# Design review: a minibinder against Erysipelotrichaceae adenylate kinase

This site on adenylate kinase from Erysipelotrichaceae posed a problem of mixed chemistry. Its helices, strands and loops placed hydrophobic side chains beside a histidine, amides, acids and accessible backbone. A binder had to cover the greasy parts without burying polar groups that lacked a partner.

Target sequence: MIIFITGPTHTGKTKLAQKLLERLHIPYLSIDHLKMGLIRTRTIPFSVEDDENLTACLWPIVREIAKTALENDQDLIIEGCYFPCTWRNDFTPDEQKTIRMLAIALDPAYIDMHFDAIVRHANDIETRLDDSGLTKTALMRENAAFIQRFQEAGETVHVIRDDYEAQTRDLVNRLNRKDGA

Starting binder, 66 residues: SKAARDEVKKLREMAKGLKPEQAAAANSMLDKTESKIGKDSLARIMFNLMLIQQLIEQFLQAQANQ

Co-folded model of the target and the binder:
Amino acid sequence: MIIFITGPTHTGKTKLAQKLLERLHIPYLSIDHLKMGLIRTRTIPFSVEDDENLTACLWPIVREIAKTALENDQDLIIEGCYFPCTWRNDFTPDEQKTIRMLAIALDPAYIDMHFDAIVRHANDIETRLDDSGLTKTALMRENAAFIQRFQEAGETVHVIRDDYEAQTRDLVNRLNRKDGA
Amino acid sequence: SKAARDEVKKLREMAKGLKPEQAAAANSMLDKTESKIGKDSLARIMFNLMLIQQLIEQFLQAQANQ
């Protein structure tokens, strides 16, 4: 089983991946680590701010990693910001049956109310997260645009509106094959 | 094949630091991958071993944070 976790920055994708690792014993791969490796080695010429070009170059690599894990009958979580909303086009119907997409976003109203907590919590998970240029309005706009783009492509987006912990727990429980029998 | 077997040995040693059910999961994955050494390509074997290393390291990190 492959699990894709995607969403805007500050949505807790890594935290959700850690919860799934602990419940399902499935390793996770952060696309941000791959991205920084390629940028720092100058394998790609893009800055960290060029999301469209980064998605175009990172997604083929991520796709082939996922296909390799499927071919090897290996479970894997892959999390990051660089999933195209058309990702299904790159997989056969049979492959898609073994892939779970968790697209998560924060409701703009939730961001408006909890912005300082969102920034503080992200820094606790990733001690070196640079968000010095982040504004409440920019984060709200990014999440609204993500929700619209993925929903228009026919994907379910799990929108956090009120209780982050309860909503993410429900996601984990739906994926949990706890009876393993 | 020497590199793959050396990596399996290293990862089994690392897995000794895990809780029993986590160690069982890691060793089950190692057993499956080891059975394919010499049958599957080295690239496929090393890919699987990288995933197992990531799993073990992530389990150990979770324990250190408790």
């Amino acid at each position: 089983m492959i699990i894709f976790i995607t969403g805007p920055t500050h949505t807790g994708k890594t935290k959700l991946a850690q919860k799934l690792l602990e419940r399902l014993h499935i390793p996770y791969l952060s696309i941000d680590h791959l991205k920084m490796g390629l940028i720092r080695t100058r394998t790609i010429p893009f800055s960290v701010e060029d999301d469209e070009n980064l998605t175009a170059c990172l997604w083929p690599i991520v796709r082939e990693i996922a296909k390799t894990a499927l071919e090897n009958d290996q479970d894997l979580i892959i999390e990051g910001c660089y999933f195209p909303c058309t990702w299904r086009n790159d997989f056969t119907p049979d492959e898609q049956k073994t892939i779970r997409m968790l697209a998560i976003a924060l409701d703009p109203a939730y961001i408006d109310m909890h912005f300082d907590a969102i920034v503080r919590h992200a820094n606790d998970i990733e001690t070196r997260l640079d968000d010095s240029g982040l504004t409440k309005t920019a984060l709200m706009r990014e999440n609204a645009a993500f929700i619209q783009r993925f929903q228009e492509a026919g994907e379910t987006v799990h929108v956090i509106r009120d209780d982050y912990e309860a909503q993410t727990r429900d996601l984990v429980n739906r994926l949990n094959r706890k009876d393993g029998a | 094949s020497k590199a793959a077997r050396d990596e399996v040995k290293k990862l089994r040693e690392m897995a000794k630091g895990l809780k029993p059910e986590q160690a069982a999961a890691a060793n089950s994955m190692l057993d499956k991958t080891e059975s394919k050494i010499g049958k599957d390509s080295l690239a496929r074997i090393m890919f699987n071993l990288m995933l197992i290393q990531q799993l073990i390291e992530q389990f150990l990190q979770a324990q250190a944070n408790q």

All structures and binding effects described here were computed, and none was measured at the bench.

The starting design, the first lead, relied mostly on helix 3. Its Phe47, Leu51, Leu55 and Phe59 supplied hydrophobic contact, while Arg44, Asn48, Gln54 and Gln58 made polar links. Helix 2 lay against target His25 and reached target Asp73.

## 1. F47L/Q58W

The short version for F47L/Q58W: predicted binding was worse. Binder Phe47 had rested on target Ile65, Thr68 and Ala69, while binder Gln58 had touched target Leu21 and Tyr28 and hydrogen-bonded to the Tyr28 backbone. The variant could not be placed reliably, and neither swap could be blamed alone.

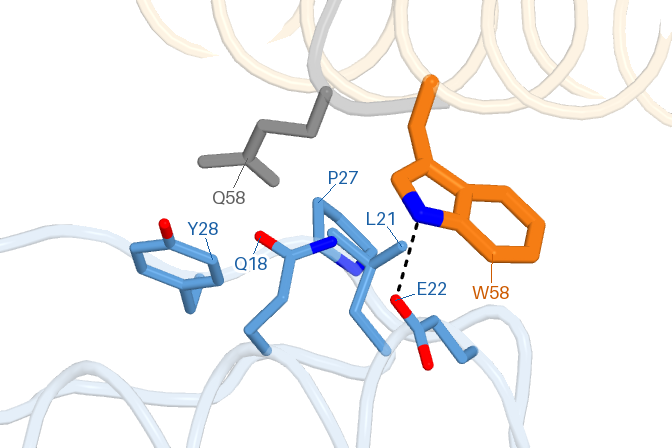
Q58W, with the old side chain in gray, the new one in orange, and target residues including Leu21 and Tyr28 in blue. The close-ups each come from a single predicted structure, whose polar contacts are dashed; the text follows the consensus of the predictions, so the two can differ.

## 2. N48S

The N48S mutant was expected to bind about as well as the current lead, and was not kept. Binder Asn48 had hydrogen-bonded to target Asn72 and lain against Asn72 and Gln74. Serine gave up the packing but hydrogen-bonded to both, apparently an even trade.

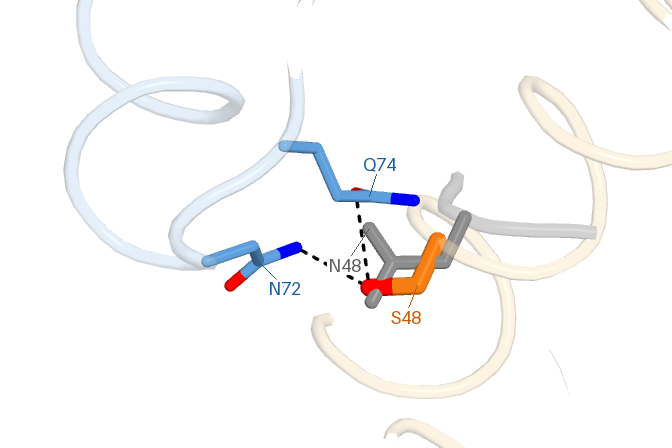
N48S beside target Asn72 and Gln74.

## 3. K32S/Q58M

The binder was altered by K32S/Q58M, and its predicted grip loosened. Binder Lys32 had formed a salt bridge with target Asp73. Serine lacks that charge, and methionine cannot replace the glutamine's hydrogen bond to the target Tyr28 backbone. Either loss might have mattered, but no dependable model of the complex emerged.

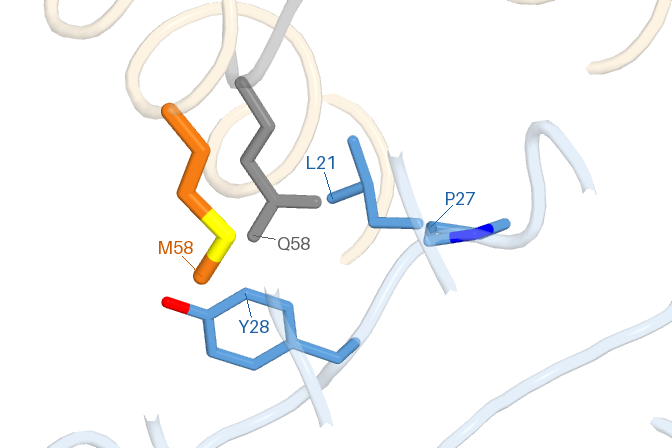
Q58M beside target Leu21, Pro27 and Tyr28.

## 4. N48R

For N48R, the forecast was essentially no change in binding, so the current lead stood. Like asparagine, arginine leaned on target Gln74 and hydrogen-bonded to target Asn72, now through that residue's backbone. The position seemed to accept hydrogen-bonding side chains of very different lengths.

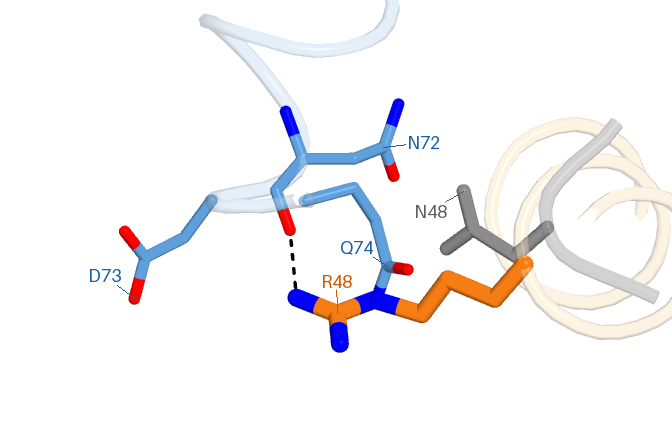
N48R near target Asn72, Asp73 and Gln74.

## 5. R44I

The R44I mutant was predicted to bind less avidly than the current lead. Binder Arg44 had paired with the charge of target Glu71, and the mutant's placement was uncertain. A branched hydrocarbon probably suited this polar patch less than a flexible, positive side chain.

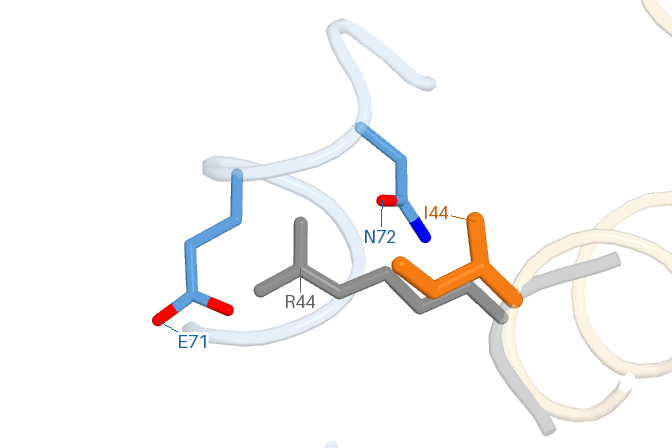
R44I near target Glu71 and Asn72.

## 6. Q22Y

The swap Q22Y greatly tightened the modelled grip, and this variant became the current lead. On helix 2, binder Gln22 had only grazed target His25, whereas tyrosine settled against it. A broad aromatic ring plausibly covered the histidine better than a flexible amide. Binder Glu21 also gained a hydrogen bond to that histidine, while binder Asn48 lost its packing against target Asn72.

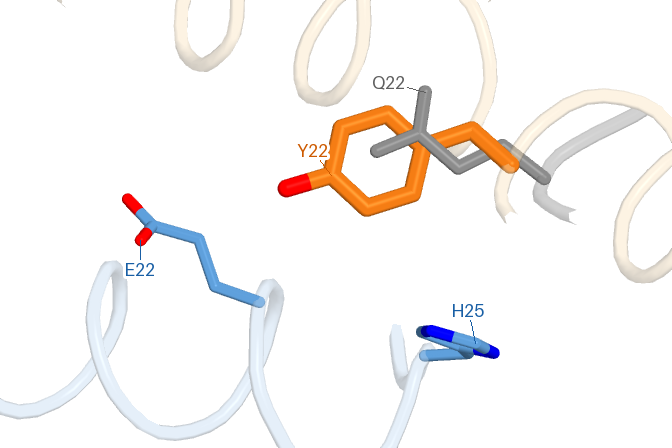
Q22Y beside target Glu22 and His25.

## 7. A25Q

In short, A25Q was predicted to bind worse. Binder Ala25 had sat against target His25. Glutamine kept that contact and added a hydrogen bond to the histidine's backbone, but binder Leu55 lost touch with the histidine. The long side chain may have crowded this corner, outweighing packing gained by binder Phe47 and Asn48.

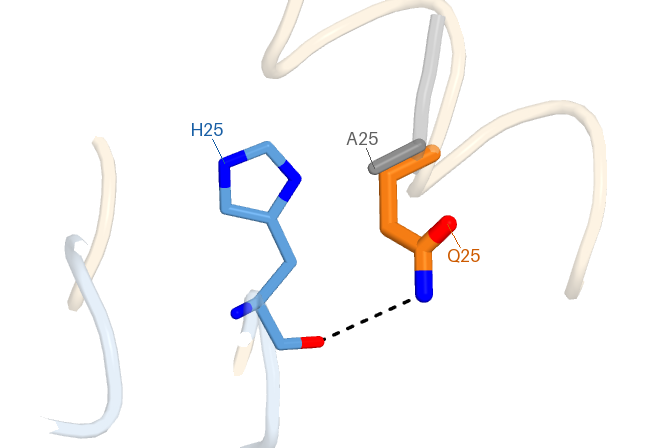
A25Q next to target His25.

## 8. Y22G

The Y22G mutant was expected to bind far less avidly than the current lead. Glycine removed the ring that had covered target His25, and no trustworthy bound arrangement was found. Its flexibility may also have unsettled helix 2.

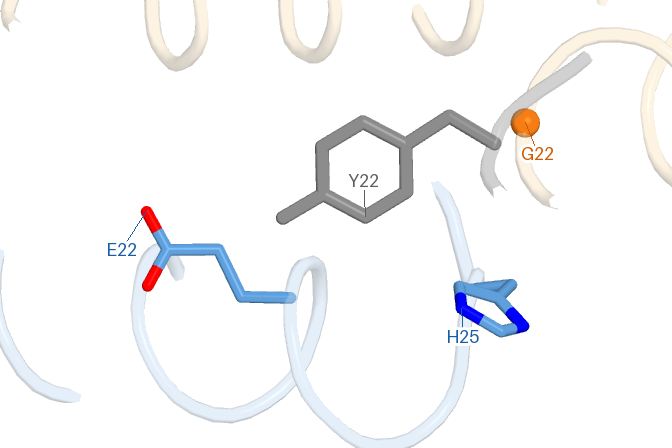
Y22G near target Glu22 and His25.

## 9. L55F

With L55F, the binder's computed grip loosened sharply. Binder Leu55 had nestled against target His25 and Pro27, in the middle of the helix 3 face. Phenylalanine was perhaps too bulky for that space, although the variant's position was too uncertain to show a clash.

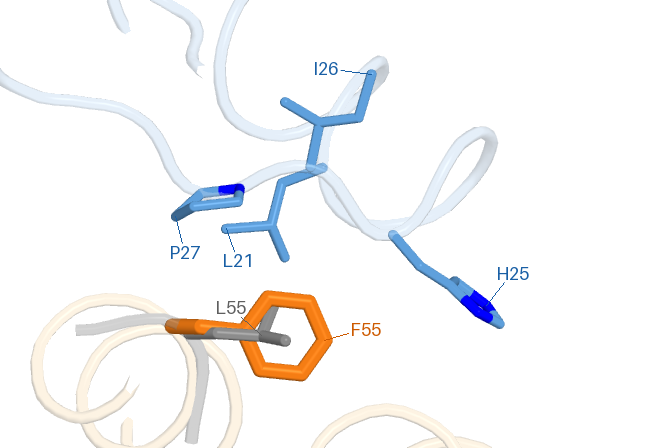
L55F among target Leu21, His25, Ile26 and Pro27.

## 10. Y22S

The verdict on Y22S: much worse predicted binding. Serine offered a hydroxyl but no ring to lay against target His25, and the complex could not be modelled with confidence. Together with the glycine and glutamine variants, this suggested that tyrosine's large, flat surface was what counted.

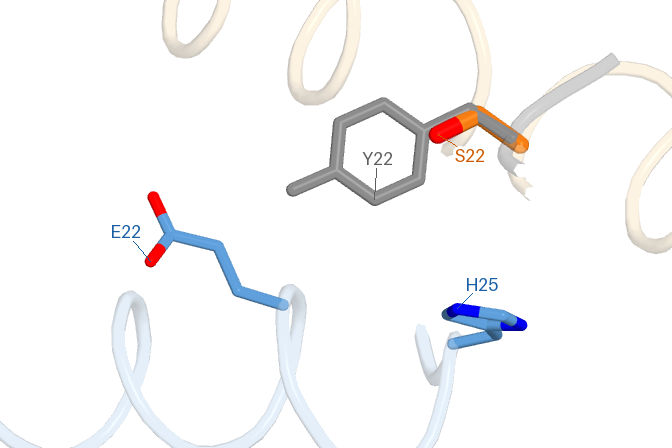
Y22S beside target Glu22 and His25.

## 11. E21D/F59L

The E21D/F59L mutant was predicted to bind much as the current lead did, and was set aside. Binder Glu21 had hydrogen-bonded to target His25, which the shorter aspartate scarcely reached. At binder position 59, leucine kept phenylalanine's contact with target Leu21 but lost the one with target His25. A new hydrogen bond from binder Gln66 to target Glu22 may have compensated.

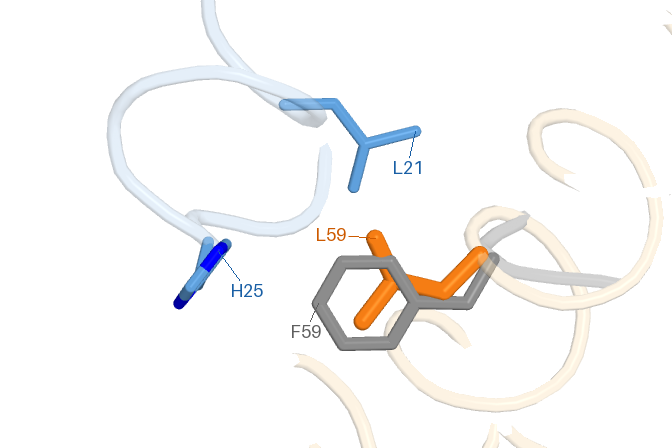
The F59L swap of E21D/F59L, with target Leu21 and His25.

## 12. F59L

Altered by F59L alone, the binder kept roughly the same predicted grip, and the current lead stayed. Leucine again touched only target Leu21, while binder Leu55 picked up target Ile26 and binder Gln66 bonded to target Glu22. The similar result with and without E21D implied that binder Glu21's hydrogen bond contributed little.

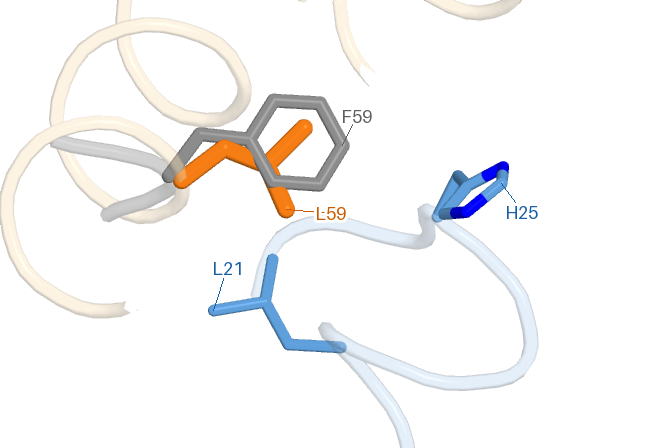
F59L beside target Leu21 and His25.

## 13. Q54M

The short version for Q54M: better predicted binding, so it joined Q22Y in the current lead. Binder Gln54 had touched target Pro27 and hydrogen-bonded to the target Tyr28 backbone. Methionine instead reached target Leu29, on a strand. Hydrophobic contact there seemed worth more than a hydrogen bond that water could also supply.

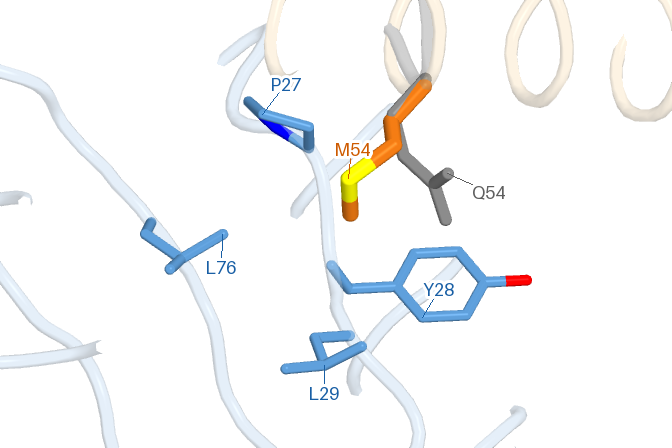
Q54M among target Pro27, Tyr28, Leu29 and Leu76.

## 14. Y22H/Q58A

The Y22H/Q58A mutant was computed to bind far less avidly than the current lead. It shrank the ring that had faced target His25 and removed the amide that had bonded to the target Tyr28 backbone. No reliable placement resulted, and the two effects could not be separated.

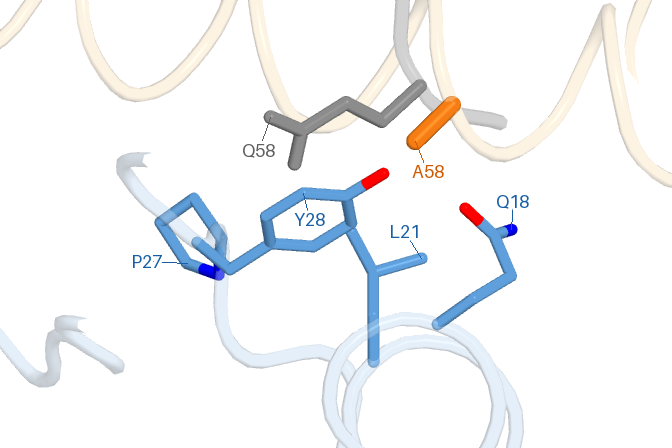
Q58A near target Gln18, Leu21, Pro27 and Tyr28.

## 15. R44F/Q58R

The binder received R44F/Q58R, and its modelled hold weakened. In the current lead, binder Arg44 hydrogen-bonded to target Asn72 and the Glu71 backbone, whereas phenylalanine merely lay against target Thr68 and Asn72. Binder Arg58 kept glutamine's contacts and added hydrogen bonds to target Tyr28 and Gln18.

The binder also shifted. Its helix 2 gained contacts, but its Phe47 left target Thr68 and Ala69, and its Asn48 lost the bond to target Asn72. Those losses may have outweighed the gains.

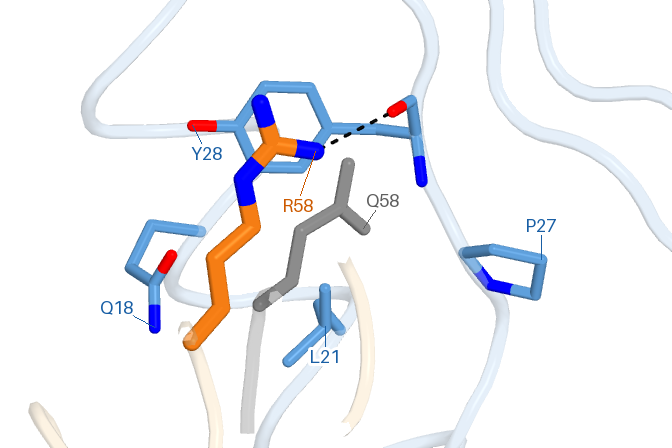
Q58R near target Gln18, Leu21, Pro27 and Tyr28.

## 16. A25T/R44K

For A25T/R44K, the prediction was better binding, and both swaps entered the current lead. Binder Thr25 kept alanine's contact with target His25 and added a hydrogen bond to it, with less bulk than glutamine. Binder Lys44 stayed against target Asn72 and retained the positive charge, but lost arginine's hydrogen bonds. Neither swap was tried alone, so the credit belonged to the pair.

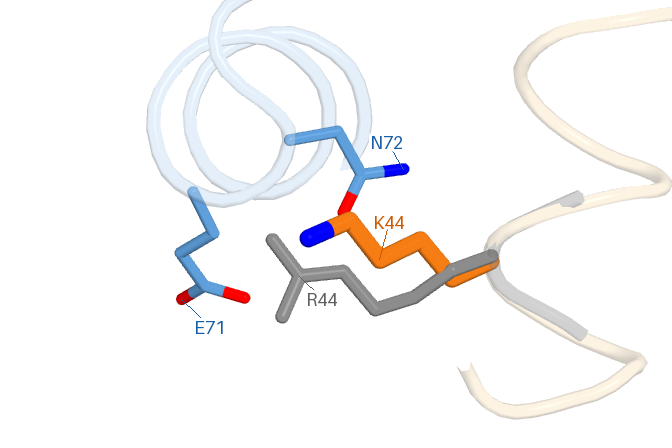
R44K beside target Glu71 and Asn72.

## 17. F59W

The F59W mutant was expected to bind much less avidly than the current lead. Binder Phe59 had spanned target Leu21 and His25, and the tryptophan variant could not be positioned with any certainty. Since leucine had been tolerated, excess size was a plausible cause.

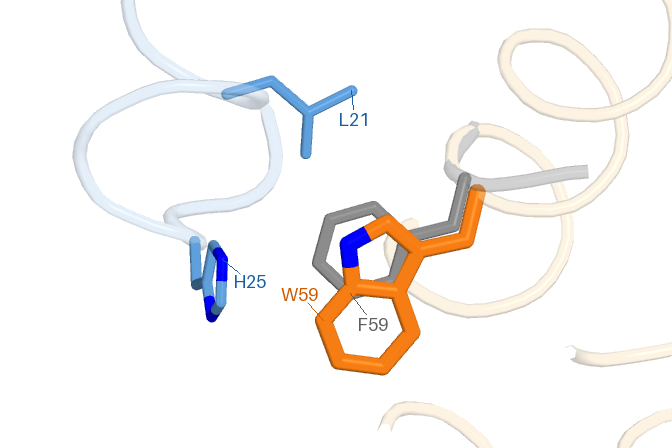
F59W beside target Leu21 and His25.

## The best design and what the target wants

The best design came from trial 16 and carried Q22Y/A25T/R44K/Q54M. It was predicted to bind far better than the start, with a confidently modelled interface.

Final sequence: SKAARDEVKKLREMAKGLKPEYAATANSMLDKTESKIGKDSLAKIMFNLMLIQMLIEQFLQAQANQ

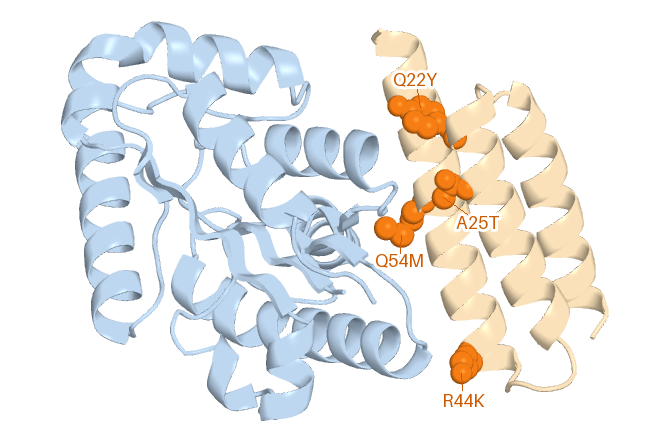
The final complex, with the target in pale blue, the binder in pale orange, and side chains that differ from the start as orange spheres.

The predictions favored surrounding target His25, above all with tyrosine at binder position 22, supported by a compact residue at 25. Along binder helix 3, they favored methionine at 54 to reach target Leu29, leucine at 55, and phenylalanine or leucine at 59. Binder Phe47, Leu51 and Gln58 completed that face, although Leu51 was never varied and the other two changed only in paired swaps, all unfavorable. Near target Glu71, Asn72 and Gln74, the models favored a flexible positive side chain at binder position 44 and accepted several hydrogen-bonding residues at 48.

On the binder, the predictions argued against small residues at 22, glutamine at 25, hydrophobic residues at 44, and enlarging the side chains at 55 or 59.